Side-chain changes in a minibinder against a Vibrio DUF1868 domain-containing protein

The binder covers a surface made of the target's amino-terminal segment and a neighbouring patch of strands and loops, where charged, polar and nonpolar side chains lie close together. The target is a DUF1868 domain-containing protein from Vibrio, possibly one domain of it, and the binder is a helical minibinder of 70 residues. Every structure and effect described here comes from computer prediction, not from measurement.

Target sequence: MNNIDIWQGKHRPKNVKPKAIGYKYNEDGTAYPFDANTIVCHIDKQGALFQKLLVIRNTLKALSFADKFGWMPSESYHMTLFGGVNDPVRRASDWSDDFSLDTPIAEITEHFINVLKSTSIPNEYQMKPFAMVTNNSGCITLKLKPATEESERDVREARDILRDVTKINRPDHNEYYFHVTFTYQTKWLTEEEAILLDTKMKQLFDELFADDESVAINKPQLCTCKTMEHFEPVLDLF

Starting binder sequence: DLLDRYFDQLGEQLSEEEYMEAFERFEDQYFRMEDRFLYDASSSSSSSDADEEFDSLENSFYASFFSQYL

Predicted complex (target, then binder):
């Protein structure tokens, strides 16, 4: 099952909409309510990586079917270090063990601010792009990995500390792959549209990341959001 | 084609809810396999024939996943 199958909604039950609908985006491409906290590294707007993200954004938004995606504002681009809690997904596997599933997000955010103030984590990571692919939500993503063994150890240690402090114990904690998300899919593509998108994504990756350069990613911050379109820093973790 | 046949057989055996759960498990496992492959391939500095290696891994994944149901 490839990107082309995913964007077509292949093998899904009939009449199922893309996963982002009623979750992160509306069918018309407007943002859906998503009350959350999360620990992210924002993308430096003055850096070379951000300029490459803008080239990707502008090239793909020029496609005739770009309105089949909800587009995150470029100022909201980030790499998630460790996901917090969010209102749409109130389940034990994604929640803090310290709180009931009906606890307001703001109360949990206040607790995380208080415990993370005195928490020390490794906070300098060299990262590099390694692929442009989709995911189970039909997103357009740029996958990132630590560029050095030191950054691999540091980012994994940071995640372990954040897991222990927040008490959020996801089953996939050790298998997390870092990424930057551009879009959420809001409508299924035709086969021709999906082939063109896949081809464009591969061309853009090869052209923009041929130099194999790494980036010192911005240091992590605890953020809050009400939608995918703005992530407000509430605590620096540096 | 083969993947179409597998999912058609699942649809004959499972309710809509069970099918959706199985499909979501398939997607989650598939994307973890793909991410791991792409991550590992980028580390080796090897560039040629990655598509053939992935196709082989993918076919093995299909056989393994669907054996749990069929």
């Amino acid at each position: 099952m490839n990107n082309i199958d995913i964007w077509q909604g292949k093998h899904r039950p009939k009449n199922v909409k893309p996963k982002a609908i009623g979750y992160k985006y509306n069918e018309d491409g407007t943002a859906y309510p998503f009350d959350a906290n999360t620990i992210v590294c924002h993308i430096d707007k003055q850096g070379a990586l951000f300029q490459k993200l803008l080239v990707i954004r502008n090239t793909l938004k020029a496609l005739s079917f770009a309105d089949k995606f909800g587009w995150m504002p470029s100022e909201s681009y980030h790499m998630t270090l460790f996901g917090g809690v969010n209102d749409p997904v109130r389940r034990a596997s994604d929640w803090s063990d310290d709180f009931s599933l009906d606890t307001p997000i703001a109360e949990i955010t206040e607790h995380f601010i208080n415990v993370l103030k005195s928490t020390s984590i490794p906070n300098e990571y060299q990262m590099k792009p390694f692929a442009m692919v989709t995911n189970n939500s039909g997103c357009i993503t740029l996958k990132l990995k630590p560029a050095t063994e030191e950054s691999e150890r540091d980012v994994r240690e940071a995640r372990d500390i954040l897991r222990d402090v927040t008490k959020i114990n996801r089953p996939d904690h050790n298998e997390y792959y870092f990424h930057v998300t551009f879009t959420y899919q809001t409508k299924w593509l035709t086969e021709e549209e999906a082939i063109l998108l896949d081809t464009k994504m591969k061309q853009l990756f090869d052209e923009l990341f041929a130099d194999d350069e790494s980036v010192a990613i911005n240091k992590p911050q605890l953020c809050t959001c009400k939608t995918m379109e703005h992530f407000e820093p509430v605590l620096d973790l540096f | 084609d083969l993947l179409d046949r597998y999912f058609d057989q699942l649809g004959e055996q499972l309710s809509e809810e069970e099918y959706m759960e199985a499909f979501e498990r398939f997607e989650d496992q598939y994307f973890r396999m793909e991410d791991r492959f792409l991550y590992d391939a980028s580390s080796s500095s090897s560039s040629s024939d990655a598509d053939e290696e992935f196709d082989s891994l993918e076919n093995s994944f299909y056989a393994s996943f669907f054996s749990q149901y069929l």

The binder's first helix lies by the target's Met1 and His11. Its second helix runs from the target's Pro13 across to Phe130 and Lys145, and its third reaches the backbone of Met1. Each trial makes one change to the best design so far, initially the starting binder, and is compared with that design.

Trial 1 changes arginine 36 to lysine in the binder's second helix, where the arginine rests against the target's Tyr177. The two designs rank about the same, and the change is not kept. Lysine only grazes Tyr177, while the binder's Arg32 gains a salt bridge to the target's Glu175. The ring contact may be worth little, or the new bridge may offset its weakening.

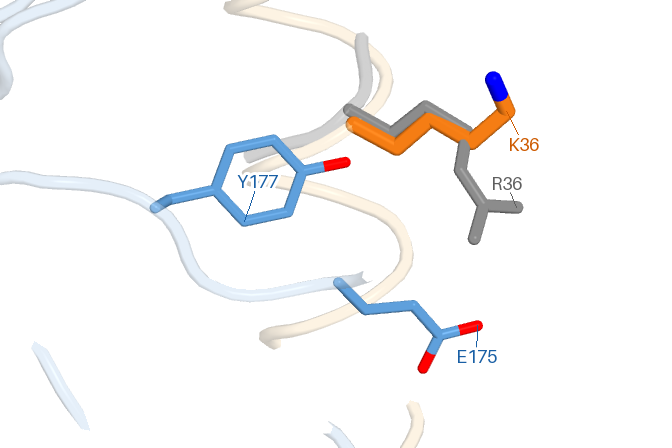
Arginine 36 to lysine near the target's Glu175 and Tyr177, with the old side chain in gray, the new one in orange and target residues in blue. The close-ups each come from a single predicted structure, whose polar contacts are dashed; the text counts only contacts that most of the models share.

Trial 2 changes arginine 32 to lysine, one turn earlier, at a residue that forms a salt bridge with the target's Asp172. The prediction comes out level, so arginine stays. Lysine lies against Asp172 and makes the same bridge, suggesting that either positive side chain serves.

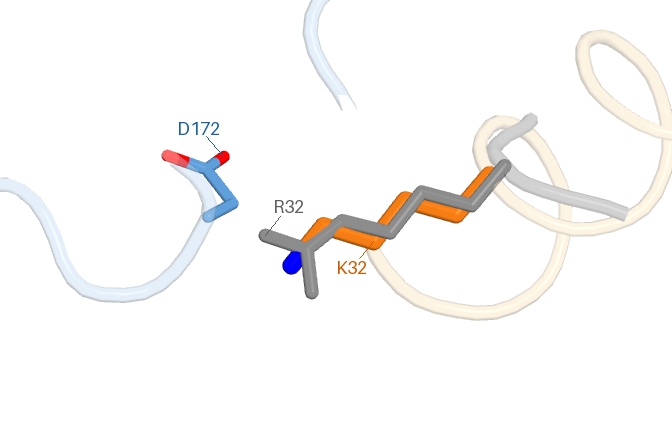
Arginine 32 to lysine, with the target's Asp172.

Trial 3 changes phenylalanine 7 to leucine in the first helix, where the ring lies against the target's His11. By the model, binding is about as likely as before, and leucine is not adopted. It also contacts His11, while the binder's Asp4 stops packing against that histidine and gains a salt bridge to the target's Lys10. An aromatic ring seems unnecessary at position 7.

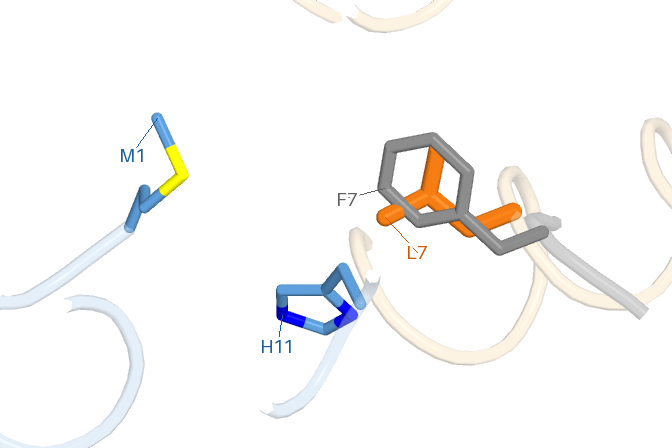
Phenylalanine 7 to leucine, with the target's Met1 and His11.

Trial 4 changes glutamate 34 to arginine in the second helix. The glutamate has no lasting contact with the target. The variant comes out ahead in the prediction and becomes the best design so far. Arginine lies against the target's Val133 and hydrogen bonds to the backbone of Thr134. Its length and hydrogen-bond donors probably put an idle position to use, outweighing any repulsion from the target's nearby Lys143.

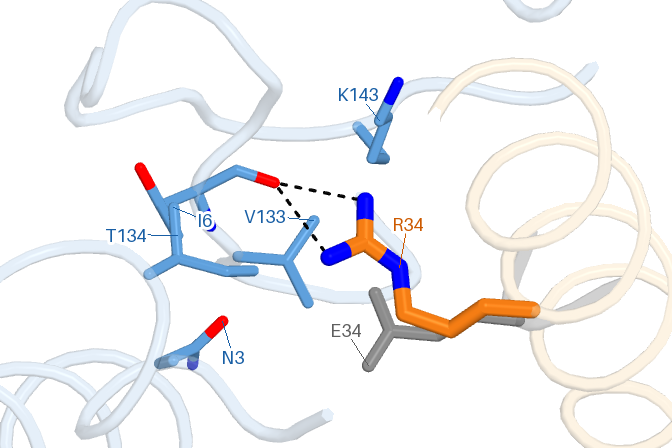
Glutamate 34 to arginine, with target residues including Val133, Thr134 and Lys143.

Trial 5, with the binder's Arg34 now in place, changes glutamate 24 to aspartate. The glutamate only brushes the target's Lys19. The ranking holds steady, and glutamate remains. Aspartate forms a salt bridge with Lys19, and the binder's Phe7 and Phe23 pick up contacts with the target's Met1. These additions bring no clear benefit, perhaps in part because a surface salt bridge must compete with water.

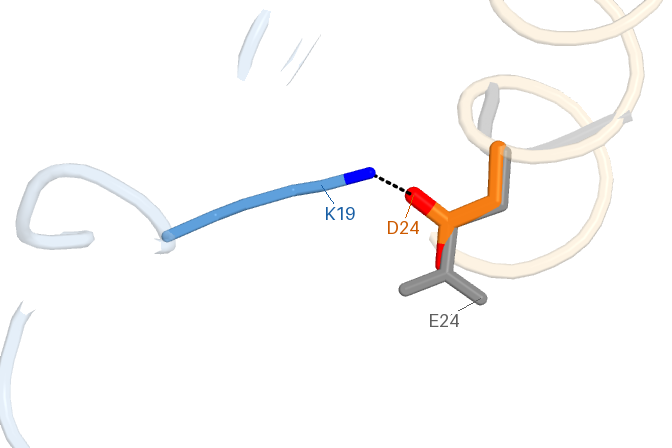
Glutamate 24 to aspartate, with the target's Lys19.

Trial 6 changes phenylalanine 7 to asparagine, replacing the binder ring that lies against the target's His11. This design ranks worse and is set aside. Asparagine hydrogen bonds to His11, but neither it nor the binder's Asp4 packs against the histidine. Since leucine was tolerated, the likely cost is the loss of nonpolar surface, which the hydrogen bond does not repay.

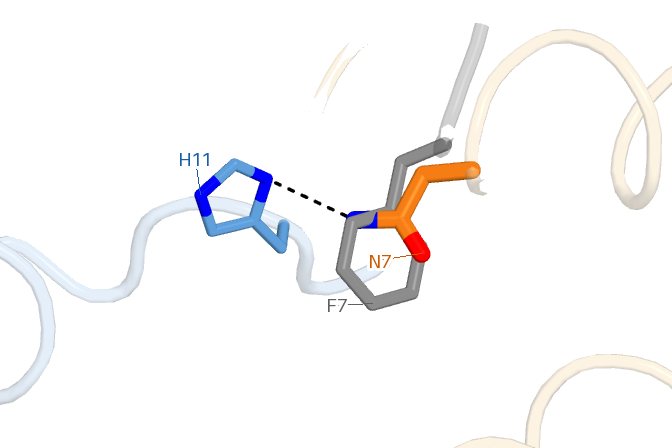
Phenylalanine 7 to asparagine, with the target's His11.

Trial 7 changes leucine 38 to asparagine in the second helix, where the leucine touches the target's Phe130. Neither design comes out ahead in the prediction, so leucine is retained. Asparagine still meets Phe130 and also reaches the target's Ala131. This position apparently accepts a polar side chain of similar size, even beside an aromatic ring.

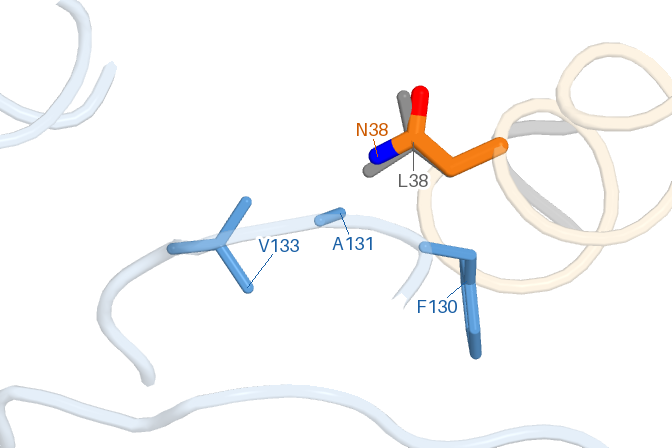
Leucine 38 to asparagine, with the target's Phe130, Ala131 and Val133.

Trial 8 changes arginine 34 to isoleucine. The binder's arginine touches the target's Val133, hydrogen bonds to the Thr134 backbone and sits near Lys143. The variant is less likely to bind, by the model, and arginine stays. Isoleucine makes no lasting contact with the target. Like glutamate, it leaves Val133 and Thr134 unengaged from this position, which suggests that arginine helps through its own contacts and not merely by removing a negative charge.

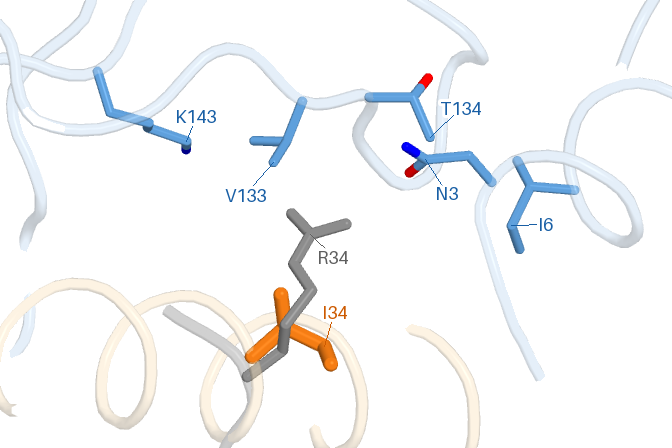
Arginine 34 to isoleucine, with target residues including Val133, Thr134 and Lys143.

Trial 9 changes alanine 41 to valine, late in the second helix, where the alanine has no stable contact with the target. The result is a near tie, and the change is dropped. Valine makes no such contact either, so its extra bulk probably has nothing to act on. A backbone hydrogen bond from the binder's Tyr39 to the target's Lys145 disappears without evident cost.

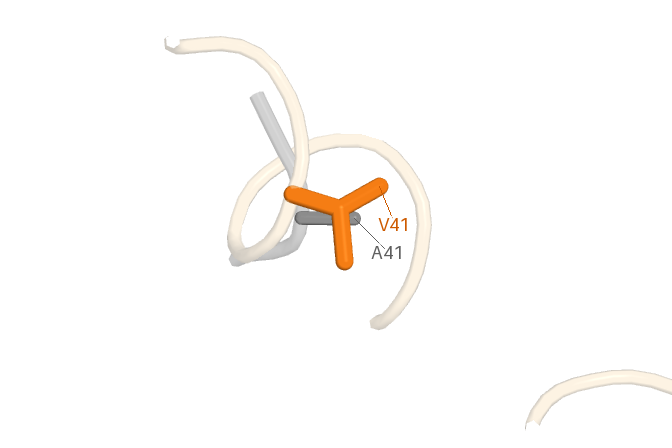
Alanine 41 to valine, with no target residue close enough to be drawn.

Trial 10 changes phenylalanine 7 to glutamine, again at the binder's contact with the target's His11. It comes out behind in the prediction and is not carried forward. Glutamine touches His11 and hydrogen bonds to both its side chain and its backbone, while the binder's Tyr19 loses its own bond to that backbone. Both amides tried here fare worse despite new hydrogen bonds, pointing to a preference for a nonpolar side chain.

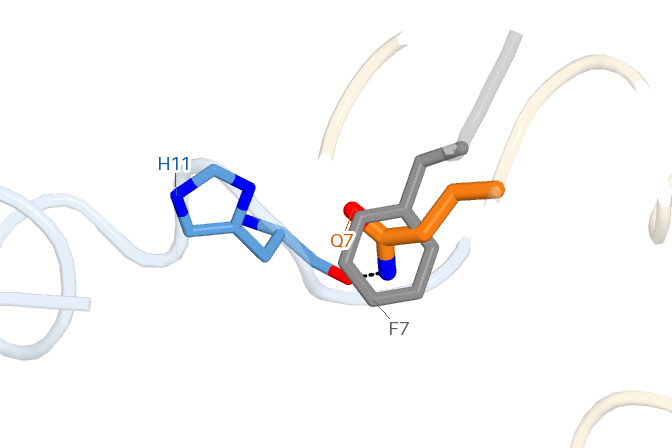
Phenylalanine 7 to glutamine, with the target's His11.

Trial 11 changes tyrosine 30 to phenylalanine in the second helix. The tyrosine lies against the target's Met1 and hydrogen bonds to its backbone. The designs rank alike, and tyrosine is kept. Phenylalanine preserves the ring contact without the bond. The hydroxyl may be dispensable because the binder's Glu58 and Tyr62 also bond to the Met1 backbone.

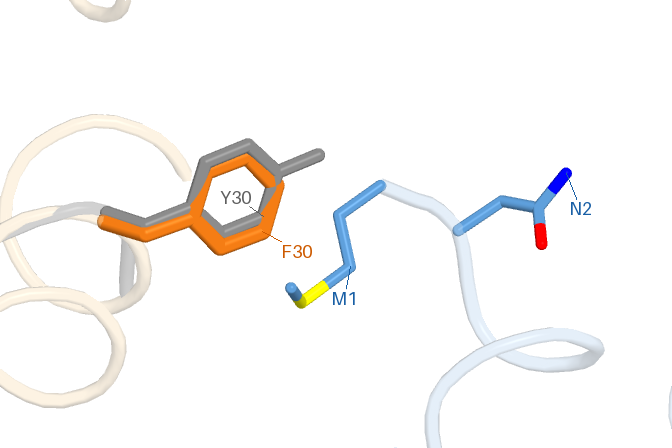
Tyrosine 30 to phenylalanine, with the target's Met1 and Asn2.

Trial 12 changes tyrosine 19 to valine, early in the second helix. The tyrosine rests on the target's Pro13 and hydrogen bonds to the backbone of His11. The model makes this variant less likely to bind, so it is discarded. Valine has no lasting contact with the target, probably because it is too short to reach the loop. Packing and hydrogen bond vanish together, so their shares of the loss cannot be separated.

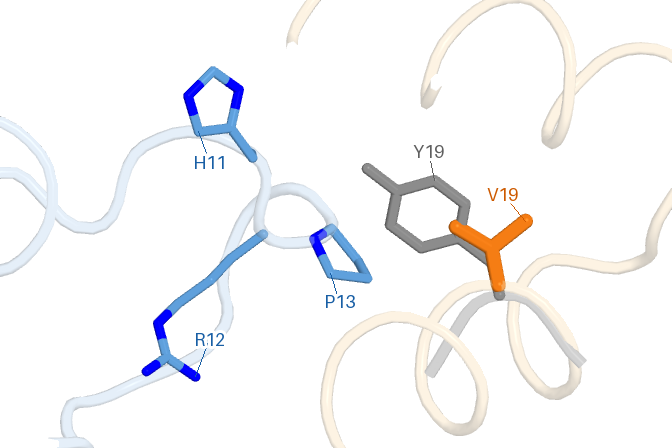
Tyrosine 19 to valine, with the target's His11, Arg12 and Pro13.

Trial 13 changes tyrosine 39 to histidine. This binder tyrosine touches the target's Phe130, Lys145, Pro146 and Tyr177, hydrogen bonds to Glu152, and bonds through its backbone to Lys145. The ranking is essentially unchanged, and tyrosine remains. Histidine loses Pro146 and Glu152 but keeps the rest, suggesting that a smaller ring covers the important part of this patch.

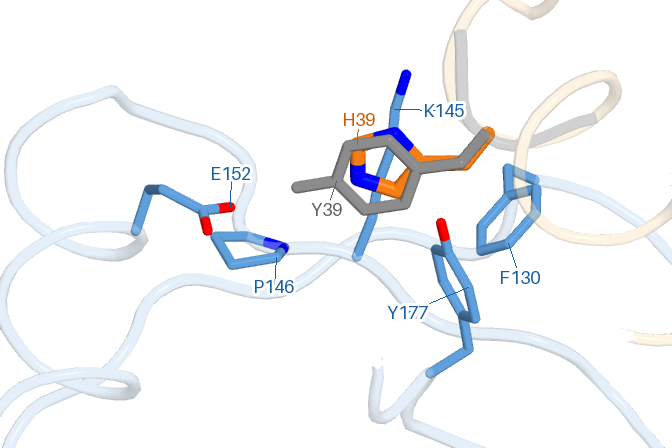
Tyrosine 39 to histidine, with the target's Phe130, Lys145, Pro146, Glu152 and Tyr177.

Trial 14 changes glutamate 27 to methionine in the second helix. The glutamate forms salt bridges with the target's Arg12 and Lys19 and touches Asn136. The new design ranks better and becomes the best design so far. Methionine settles against the target's Met1 and Ile6, while the binder's Glu24 takes over both salt bridges and hydrogen bonds to Asn136. The gain probably comes from adding nonpolar contact while a neighbour preserves the charge pairing.

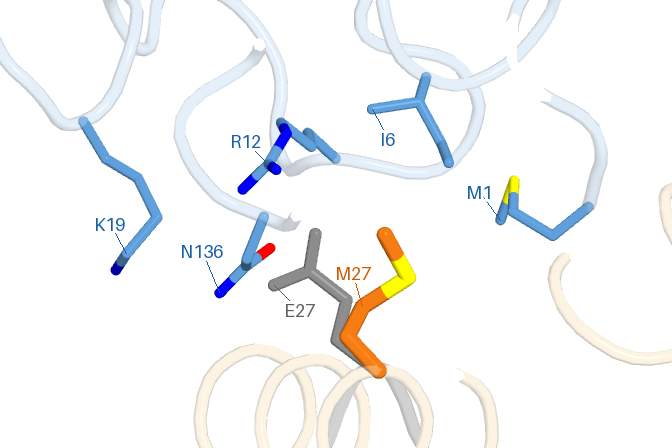
Glutamate 27 to methionine, with the target's Met1, Ile6, Arg12, Lys19 and Asn136.

Trial 15, on the binder carrying both Met27 and Arg34, changes methionine 20 to isoleucine. This methionine lies against the target's Pro13. The prediction shows no clear difference, and the change is not kept. Isoleucine makes the same contact, so a branched side chain appears to fit as well as a flexible, unbranched one.

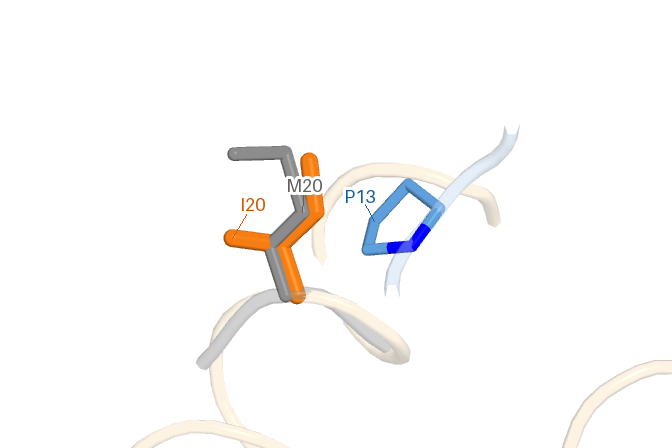
Methionine 20 to isoleucine, with the target's Pro13.

Trial 16 changes methionine 20 to leucine, at the same binder contact with the target's Pro13. The two rank on a par, leaving methionine in place. Leucine also rests on the proline. With three nonpolar side chains performing alike, this contact seems to depend little on exact shape.

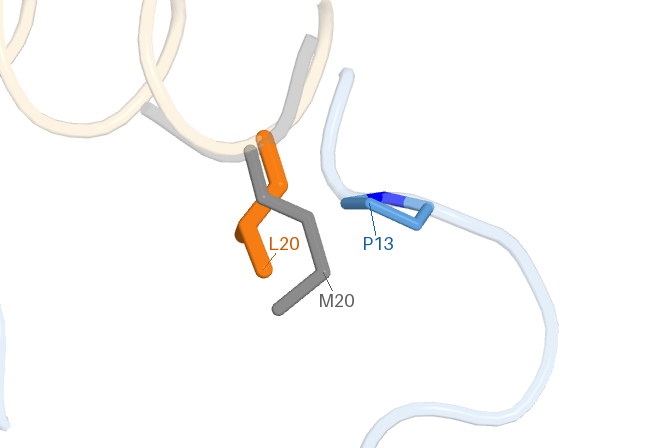
Methionine 20 to leucine, with the target's Pro13.

Trial 17 changes tyrosine 39 to methionine. In the current binder, the tyrosine touches the target's Phe130, Lys145 and Tyr177 and hydrogen bonds to Glu152. The variant is about equally likely to bind, by the model, and is not adopted. Methionine keeps the three packing contacts and loses the bond. Together with the histidine result, this suggests that neither the hydroxyl nor a ring is required.

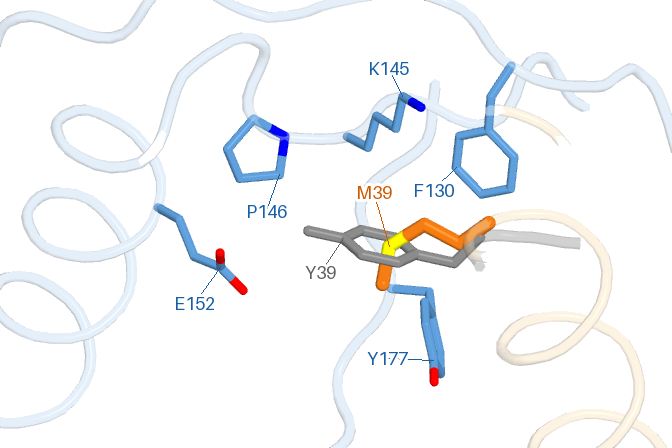
Tyrosine 39 to methionine, with the target's Phe130, Lys145, Pro146, Glu152 and Tyr177.

Trial 18 changes phenylalanine 7 to tryptophan, where the binder's ring meets the target's His11. It comes out even in the prediction, so phenylalanine stays. Tryptophan also lies against His11, and the binder's Phe23 gains a contact with the target's Met1. Leucine, phenylalanine and tryptophan all serve where the amides fall behind, so nonpolar character seems to matter more than size.

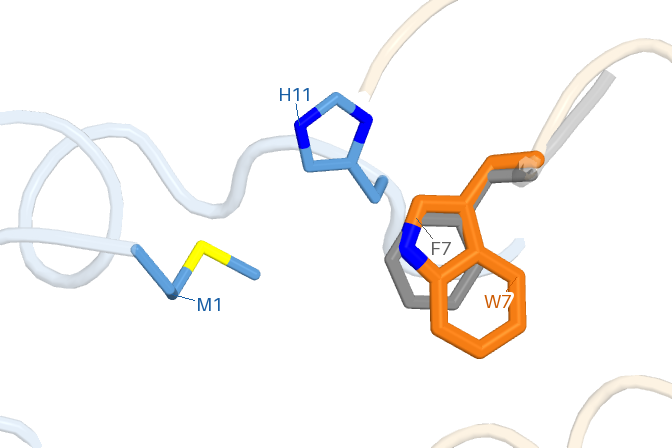
Phenylalanine 7 to tryptophan, with the target's Met1 and His11.

The best design overall is that of trial 14, which carries glutamate 34 to arginine and glutamate 27 to methionine. It ranks far better than the starting binder, and its interface is predicted with confidence.

Final binder sequence: DLLDRYFDQLGEQLSEEEYMEAFERFMDQYFRMRDRFLYDASSSSSSSDADEEFDSLENSFYASFFSQYL

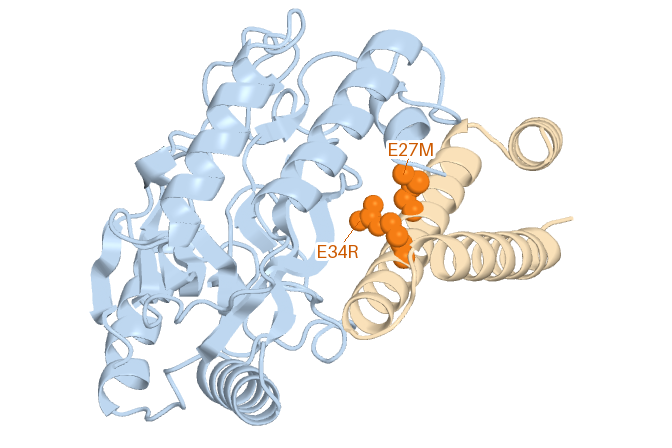
The whole final complex, with the target in pale blue, the binder in pale orange and the side chains that differ from the start as orange spheres.

For this target, the predictions favor a nonpolar side chain at binder position 7 against the target's His11, and tyrosine at position 19 reaching the target's Pro13 and the His11 backbone. They favor methionine at position 27 against the target's Met1 and Ile6, with the binder's Glu24 pairing with the target's Arg12 and Lys19. At position 34 they favor arginine, which spans to the target's Val133 and the Thr134 backbone. The binder's Leu3, Phe23, Phe26, Phe31, Asp35, Ser42, Glu58 and Tyr62 also contact the target but are untested.

Other binder positions are predicted to be more permissive. Position 20 takes methionine, isoleucine or leucine, position 30 tyrosine or phenylalanine, positions 32 and 36 arginine or lysine, position 38 leucine or asparagine, and position 39 tyrosine, histidine or methionine. The predictions argue against amides at position 7, against valine at position 19, and against glutamate or isoleucine at position 34. They also caution against assuming that an extra hydrogen bond or salt bridge is a gain, especially where it replaces nonpolar contact with the target's His11.